Scientist: The target is the bacterial protocatechuate 3,4-dioxygenase alpha subunit.

Its sequence is: MRETPSQTAGPYLHIGLAPEGRASFGRDLRAPGVRGEAMELGGTVRDGAGEPCGDALIELWQPDAAGRFPGTPGADSAFGGYGRCACDAAGRYRFETIRPGAPFVSLLVFARGINAALHTRAYLEPAEDDVLRAAGDRAGTLMAAWDGATARFDIRLQGTGETVFLDF

The starting minibinder is: GRENRVKVNLAVALELAQMIKRRFIADGYTAYIEIVDGEDILLIVRAQRKNPETGELEYATATIRFNKENQ

Co-folded model of the target and the binder:
Amino acid sequence: MRETPSQTAGPYLHIGLAPEGRASFGRDLRAPGVRGEAMELGGTVRDGAGEPCGDALIELWQPDAAGRFPGTPGADSAFGGYGRCACDAAGRYRFETIRPGAPFVSLLVFARGINAALHTRAYLEPAEDDVLRAAGDRAGTLMAAWDGATARFDIRLQGTGETVFLDF
Amino acid sequence: GRENRVKVNLAVALELAQMIKRRFIADGYTAYIEIVDGEDILLIVRAQRKNPETGELEYATATIRFNKENQ
């Protein structure tokens, strides 16, 4: 067997794998028959100068309404749990989803000038876990803010109010 | 970003590996996570697909190195 790699750069996929500035793929995670309360998750991505990052791409990963991930016993077969959204020119992203049976969703952020994806969480309700404890006085950057059925989660890549990103 | 990073446990590193695996699957790959427990723990997402135009097997990997001191 001969290896023909299509993606040879490091531990993350190339930023160029998603259409930039054209259309979001898979930003609506709701399908007929999916269980759970409908919601939106969205916000803006900004750089350290406060400028919108119109070339950013966001990936979402969440469990179903009962807190089960796809492929596990009892998971909602109508729910894939994965979404992808390219930001518009104003740095805005939006997912149409259901409220997970967990306090947070997971996000990967791809942006210009960043070689590896940035990993973060958007918390939809208060929680106590090792991530929030490690974030300490910066845990507020991980908290979404609700307006009706819309959870707002702004992402700042650098500077004052920079979103907490997870590292190993 | 590097200035506002928090060190996290292995469960969070596995969460990232699952997200990467799901991205490969969304891009038409079959994919799995291999765990190598050495000096550090490596979470290796291995992926493959048959190129629909050429018929050749294509491979991709992504590796997360987890420092055992973060447990």

Colleague: Every structure and outcome we discuss is a computed prediction, not a measurement.

Scientist: What do R5->P, R23->F and L57->Q do to the binder in the first round?

Colleague: Together they are predicted to be tolerated, so the start remains the incumbent. In the binder's N-terminal loop, P5 lies against target D167 instead of F165. On its helix, F23 trades a salt bridge to target E59 for packing against H14, I15, W61 and Y82. In its third strand, Q57 leaves target M1. The binder shifts, and the gains and losses may cancel.

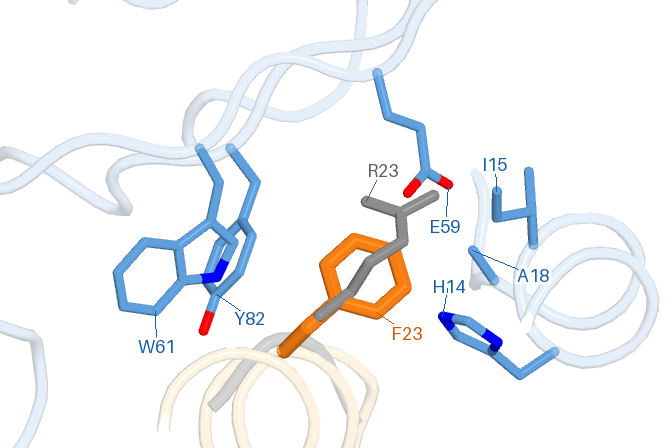
R23->F, with the old binder laid onto the new pose, the old side chain gray, the new one orange, and target residues including E59, W61 and Y82 blue. Each close-up shows one of several predicted models, with close polar atoms joined by dashes; the discussion ignores those that don't recur across predictions.

Scientist: What about R5->A alone?

Colleague: That mutation is predicted to boost binding, and gives us a new incumbent. Alanine still rests against target F165, so the long, charged side chain seems unnecessary. Binder N4 rearranges its hydrogen bonds to target R138 and E162 while losing its backbone bond to F165, and binder E15 gains a hydrogen bond to target H119. The benefit may therefore be indirect.

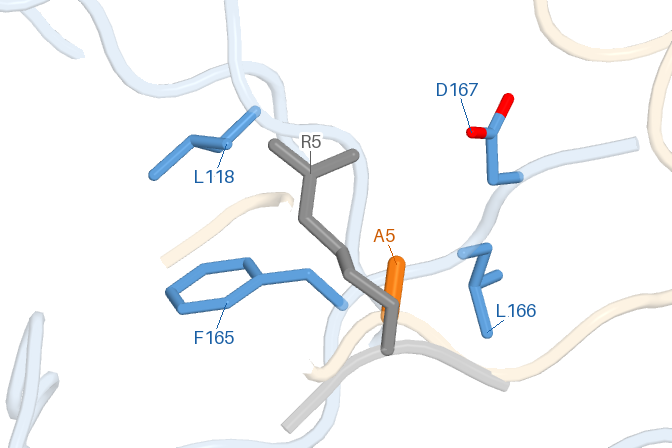
R5->A beside target F165, L166 and D167.

Scientist: How do L16->F, R22->M and Y59->F fare?

Colleague: The modelled interface improves, and all three are carried forward. On the binder's helix, leucine touched target L108 and F168; in a shifted pose, F16 also reaches S106, H119 and L166. M22 keeps arginine's packing against target W61 and Y82 without the charge, while F59 has no lasting contact. Better filling of a largely hydrophobic site by F16 is plausible, but this round doesn't isolate it.

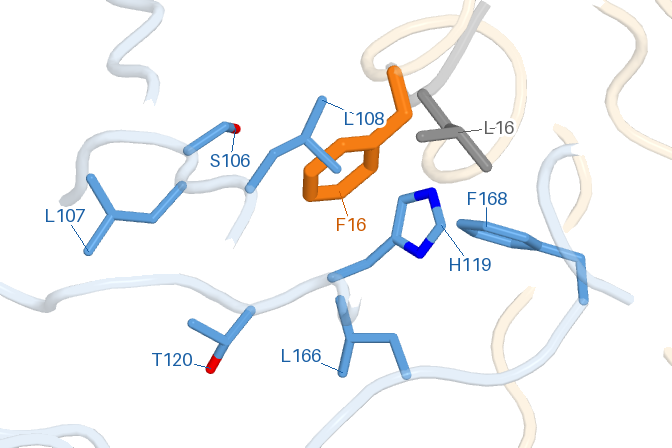
L16->F among target S106, L108, H119, L166 and F168.

Scientist: And N4->R, K7->R and Q18->R?

Colleague: Computed binding goes down. In the binder's loop, R4 forms a salt bridge with target E162 but gives up asparagine's hydrogen bonds to R138 and E162. R7 loses lysine's salt bridge to target D167, and on the helix R18 only grazes target W61. Binder G1 also loses its backbone hydrogen bonds, suggesting that the loop is less well seated.

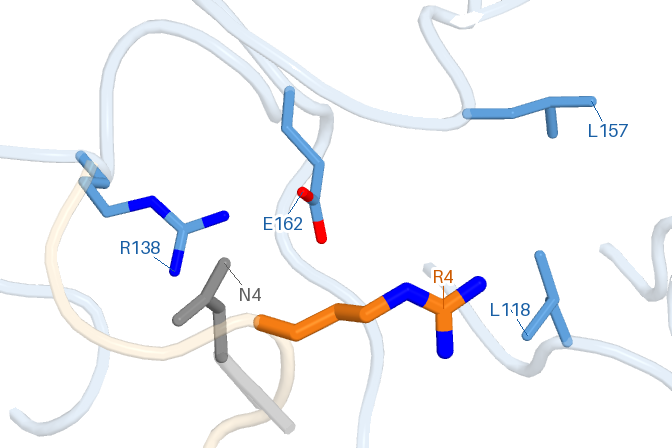
N4->R near target R138, L157 and E162.

Scientist: What happens with V12->L, on the helix?

Colleague: It is predicted to be severely damaging. Valine sat lightly among target R121, V131, L166 and F168. Leucine makes firmer contact with V131, but the binder moves: its A5 leaves target F165 and L166, and its F16 leaves target S106. I infer that the larger side chain doesn't fit without displacing its neighbours.

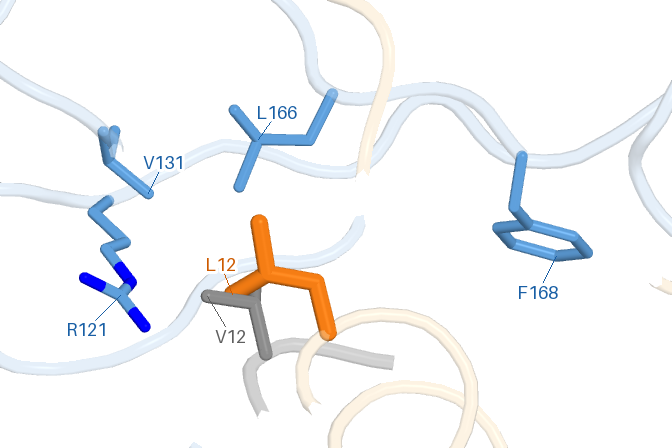
V12->L amid target R121, V131, L166 and F168.

Scientist: What comes of R2->T, D27->Q and A62->F?

Colleague: This is expected to be a much weaker binder. On the helix, neutral Q27 cannot keep aspartate's salt bridge to target R84 and lies against L17 and F25 instead. Binder T2 and F62 only skim the target, while F16 loses target S106 and L166 as the pose changes. The missing charge pair may matter, though any of the mutations could contribute.

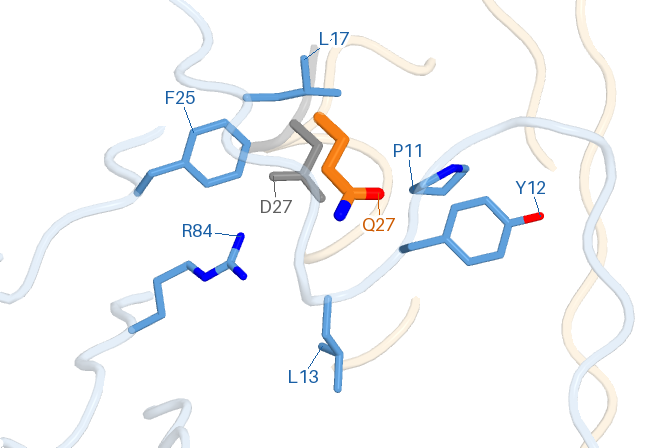
D27->Q with target L13, L17, F25 and R84.

Scientist: How about V12->A, R65->F and F66->D?

Colleague: The modelled interface deteriorates sharply. Binder A12, like valine, makes only faint contact. In the third strand, F65 picks up packing against target F168, but D66 loses it, and a carboxylate is a poor partner for that nonpolar ring. Binder F16 again slips from target S106 and L166. The helix and strand effects can't be separated here.

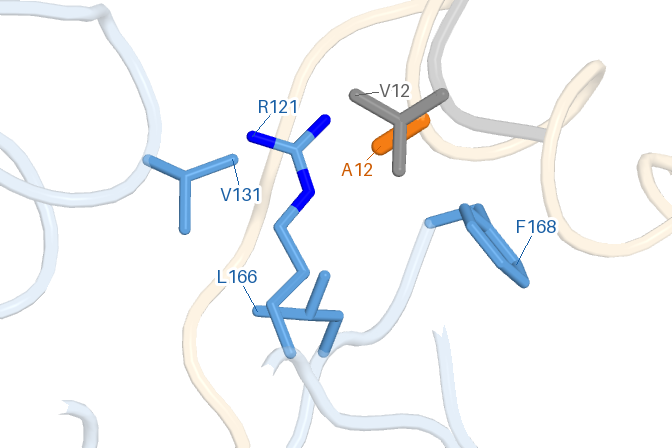
V12->A near target R121, V131, L166 and F168.

Scientist: Suppose the mutations are A5->R, F16->Y and F59->Y?

Colleague: They are predicted to diminish binding. Binder R5 lacks alanine's contact with target L166, and Y59 stays unengaged. Y16 keeps the ring's packing and adds hydrogen bonds to the backbone of target L107 and T120, which looks favorable in itself. Undoing the earlier alanine substitution is a reasonable suspect, although burying a hydroxyl can also carry a cost.

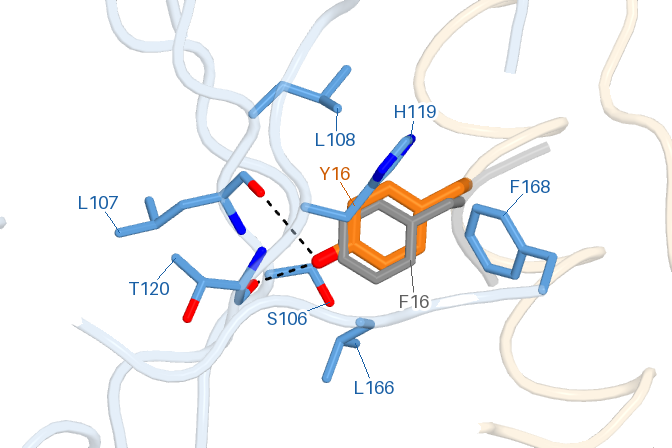
F16->Y with target L107, L108, H119 and T120.

Scientist: What do A5->N, A13->Y and F16->M give?

Colleague: Computed binding goes down steeply. Binder N5 keeps alanine's partners, and Y13 stays against target F168 while adding a hydrogen bond to the D167 backbone. Flexible M16, however, misses target S106 and L166. Binder G1 and V8 also lose backbone hydrogen bonds, so the bulk at 13 or the missing ring at 16 may unsettle the loop.

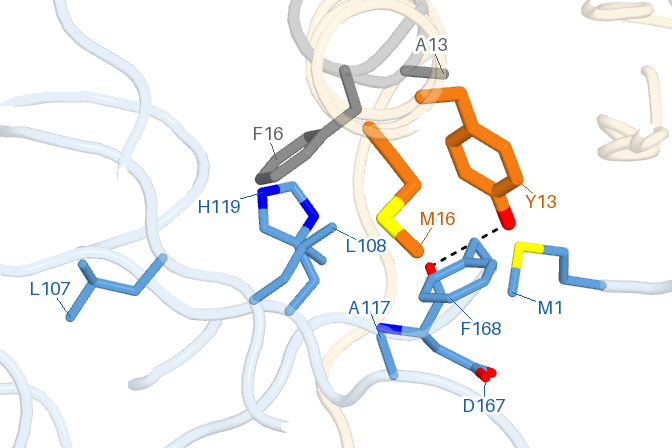
F16->M and A13->Y beside target L108, H119, D167 and F168.

Scientist: And A26->L by itself?

Colleague: It is predicted to be tolerated, with no clear gain, so the incumbent keeps alanine. Leucine, late in the binder's helix, retains target Y82 and adds F25. Meanwhile binder M19 gains target Y82 but loses S106 and L107. There seems to be room here, with packing merely redistributed.

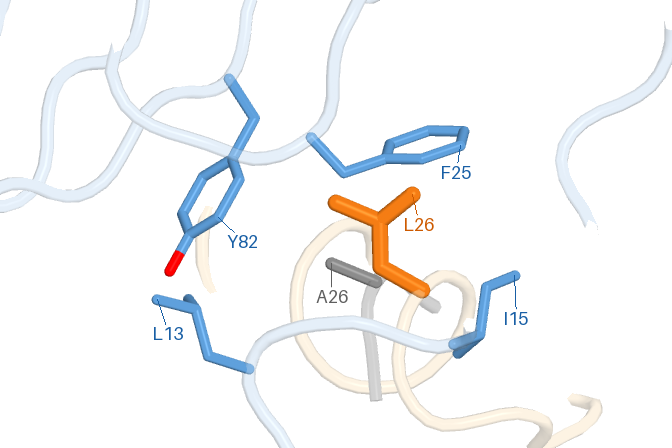
A26->L next to target F25 and Y82.

Scientist: Where do R2->L, F66->I and N67->Y lead?

Colleague: That set is predicted to be highly damaging. Binder L2 gains packing against target L118, but I66 hardly reaches target F168, and Y67 loses asparagine's backbone hydrogen bond to it. Binder V8 also comes away from that residue as the pose moves. A looser hold on the end of the target chain may explain the result.

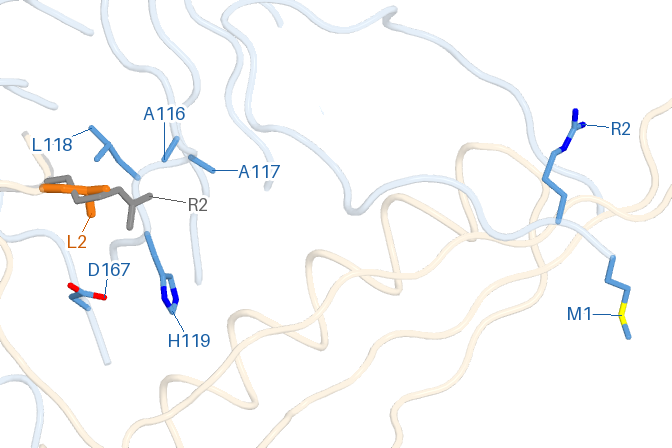
R2->L near target A116, L118 and D167.

Scientist: What is the effect of F16->N, T61->Y and A62->S?

Colleague: The variant is expected to be a weaker binder. Small, polar N16 hydrogen-bonds to target H119 and still meets F168, but gives up S106, L108 and L166. In the binder's strand, Y61 settles against target Q7 and S62 finds no regular partner. The new contacts probably don't repay the lost hydrophobic packing.

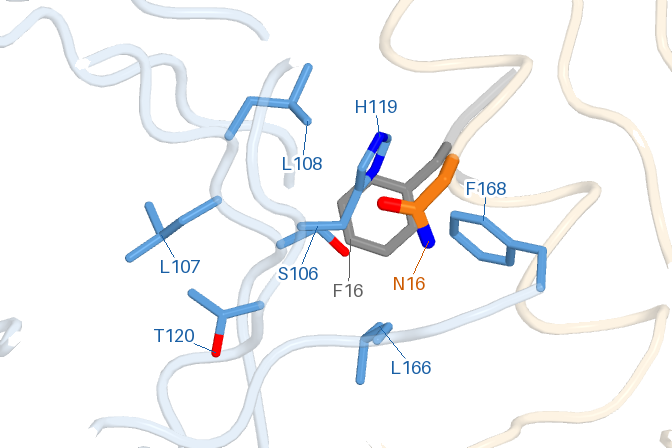
F16->N among target S106, L108, H119, L166 and F168.

Scientist: How does a round of F16->Y, I64->L and N70->Y turn out?

Colleague: The modelled interface deteriorates. Binder Y16 again bonds to the backbone of target L107 and T120, and L64 preserves the contact with target F168. Y70 swaps a hydrogen bond to the target's F168 backbone for one to D167 and leans on both, while binder K7 loses its salt bridge to D167. These contacts don't clearly explain the decline.

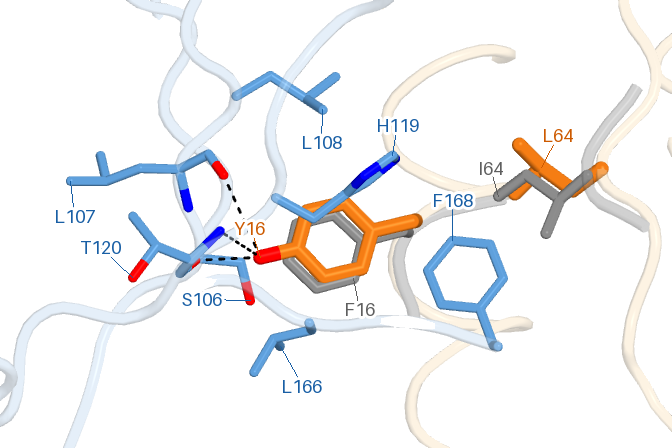
F16->Y and I64->L with target L107, H119, T120 and F168.

Scientist: What about V8->R, Q18->F and R65->L?

Colleague: They are predicted to diminish binding greatly. In the binder's loop, valine nestled against target L166 and F168 and paired its backbone with D167. Arginine loses all of that, plausibly because a long, charged side chain suits this nonpolar patch poorly. Binder F18 only brushes target W61, and L65 remains marginal, so the loop is my main suspect, though not an isolated one.

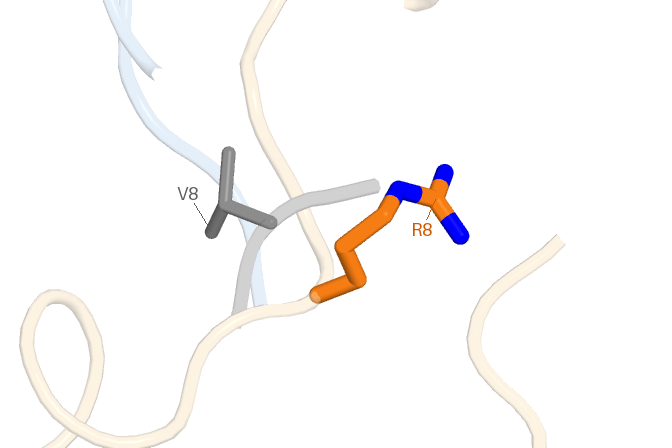
V8->R, with the old binder laid onto the new pose and no target residue near enough to draw.

Scientist: And I20->Y, F59->Y and A62->Y?

Colleague: The combination is predicted to be advantageous and becomes the incumbent. On the helix, isoleucine scarcely reached target L108. The longer Y20 lies against L108 and H119 and hydrogen-bonds to the histidine, matching a partly nonpolar, partly polar surface. The pose adjusts, and binder R23 gains target F110. Binder Y59 and Y62 make no persistent target contact, so Y20 is the likeliest contributor, though they could act indirectly.

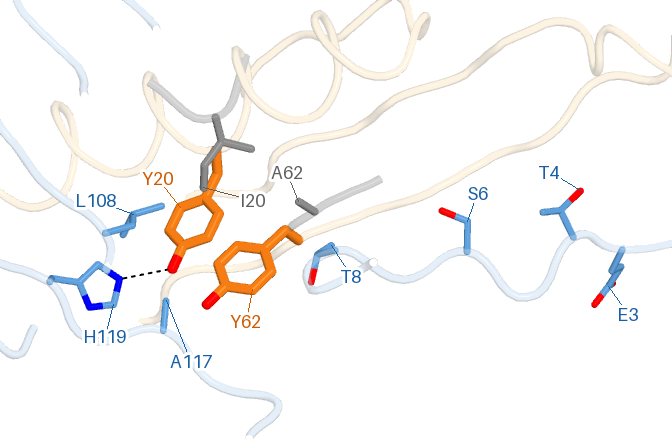
I20->Y and A62->Y with target S6, T8, L108 and H119.

Scientist: What follows from Q18->M, M22->L and I64->S?

Colleague: Computed binding goes down. Each position keeps its target partners: W61 for M18, W61 and Y82 for L22, and F168 for S64. But the binder shifts, and its N67 and N70 lose their hydrogen bonds to the target's F168 backbone. Perhaps a small, polar serine supports that end of the binder less well than isoleucine.

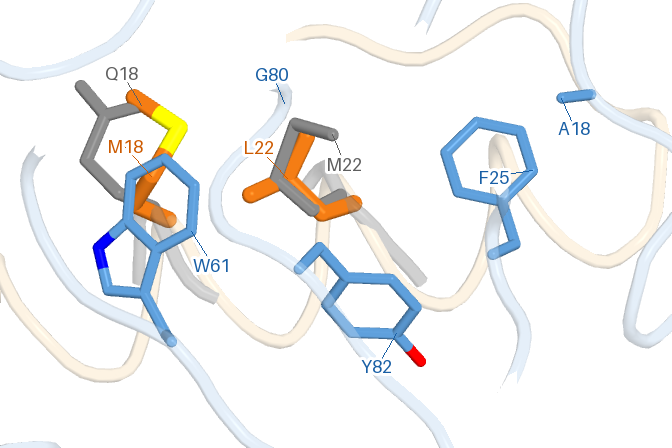
M22->L and Q18->M beside target W61 and Y82.

Scientist: How does K7->R behave on its own?

Colleague: Computed binding is essentially unchanged, and lysine stays. In the binder's loop, it lay against target D167 and formed a salt bridge, whereas arginine only grazes A134 and D167. That salt bridge appears dispensable, which suggests the earlier decline with three arginines owed more to the other mutations.

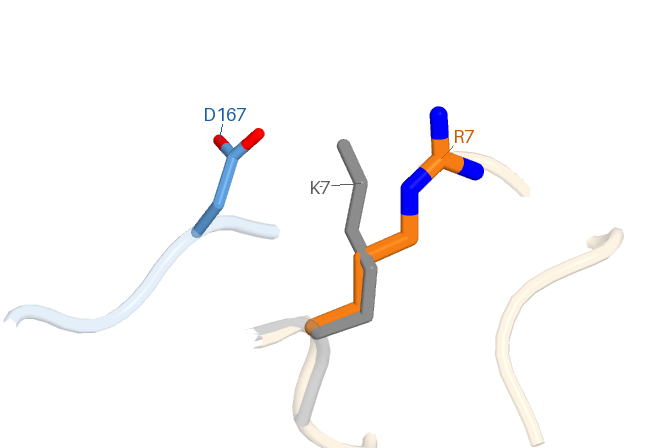
K7->R next to target D167.

Scientist: What do R2->Y, V6->Y and R23->W do?

Colleague: The modelled interface deteriorates badly. Binder Y2 meets target L118, and Y6 adds target A135 and R138 while keeping its backbone pairing. W23 still touches target E59 but loses the salt bridge, and trades Y82 and F110 for L13 and L17. Binder N4 and A5 lose contacts too, so the added bulk may push both loop and helix out of place.

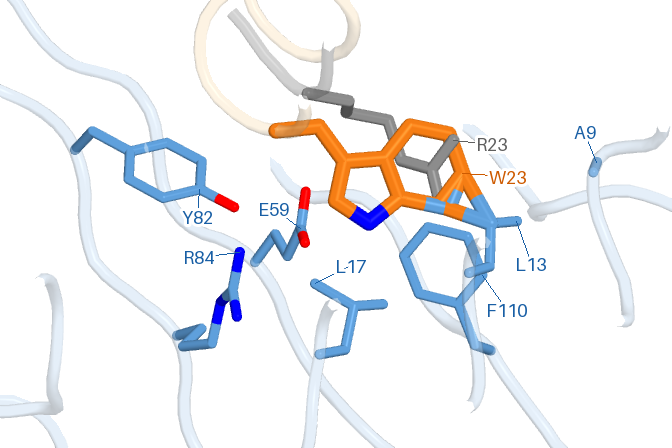
R23->W among target L13, L17, E59, Y82 and F110.

Scientist: Which design ranks highest overall?

Colleague: The incumbent with R5->A, L16->F, I20->Y, R22->M and A62->Y, position 59 having returned to tyrosine. It is expected to be a far stronger binder than the start, and its interface is predicted with confidence.

Its sequence is: GRENAVKVNLAVALEFAQMYKMRFIADGYTAYIEIVDGEDILLIVRAQRKNPETGELEYATYTIRFNKENQ

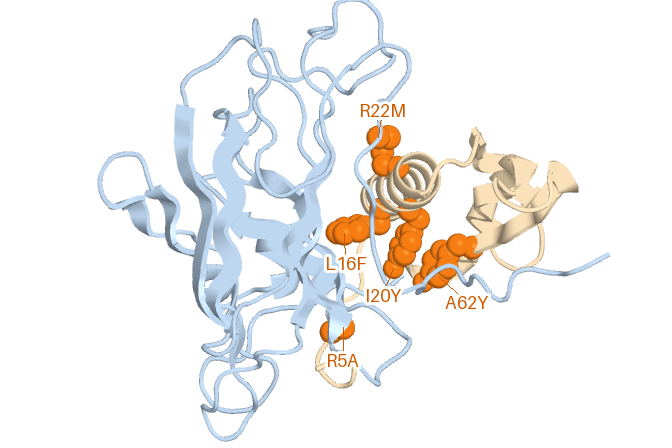
The whole final complex, with the target pale blue, the binder pale orange and side chains that differ from the start as orange spheres.

Scientist: So what does this target want from a binder?

Colleague: The predictions favor a loop that pairs its backbone with target F165 and D167, using compact side chains: alanine at binder position 5 and valines at 6 and 8. On the helix they favor valine at 12, phenylalanine at 16 and tyrosine at 20, with both rings against target L108 and H119. Methionines at 19 and 22 cover target W61, while binder R23 and D27 pair with target E59 and R84. Hydrophobic I64 and F66 on the binder help enclose target F168.

Binder position 7 accepts arginine and 26 accepts leucine, but leucine at 12 is the clearest thing to avoid. Designs with charge at 8 or 66, no ring at 66, or tyrosine, methionine or asparagine at 16 also fare worse in the models, though always alongside other mutations. Extra contacts seem to offer little when they dislodge the loop or loosen the hold on target F168.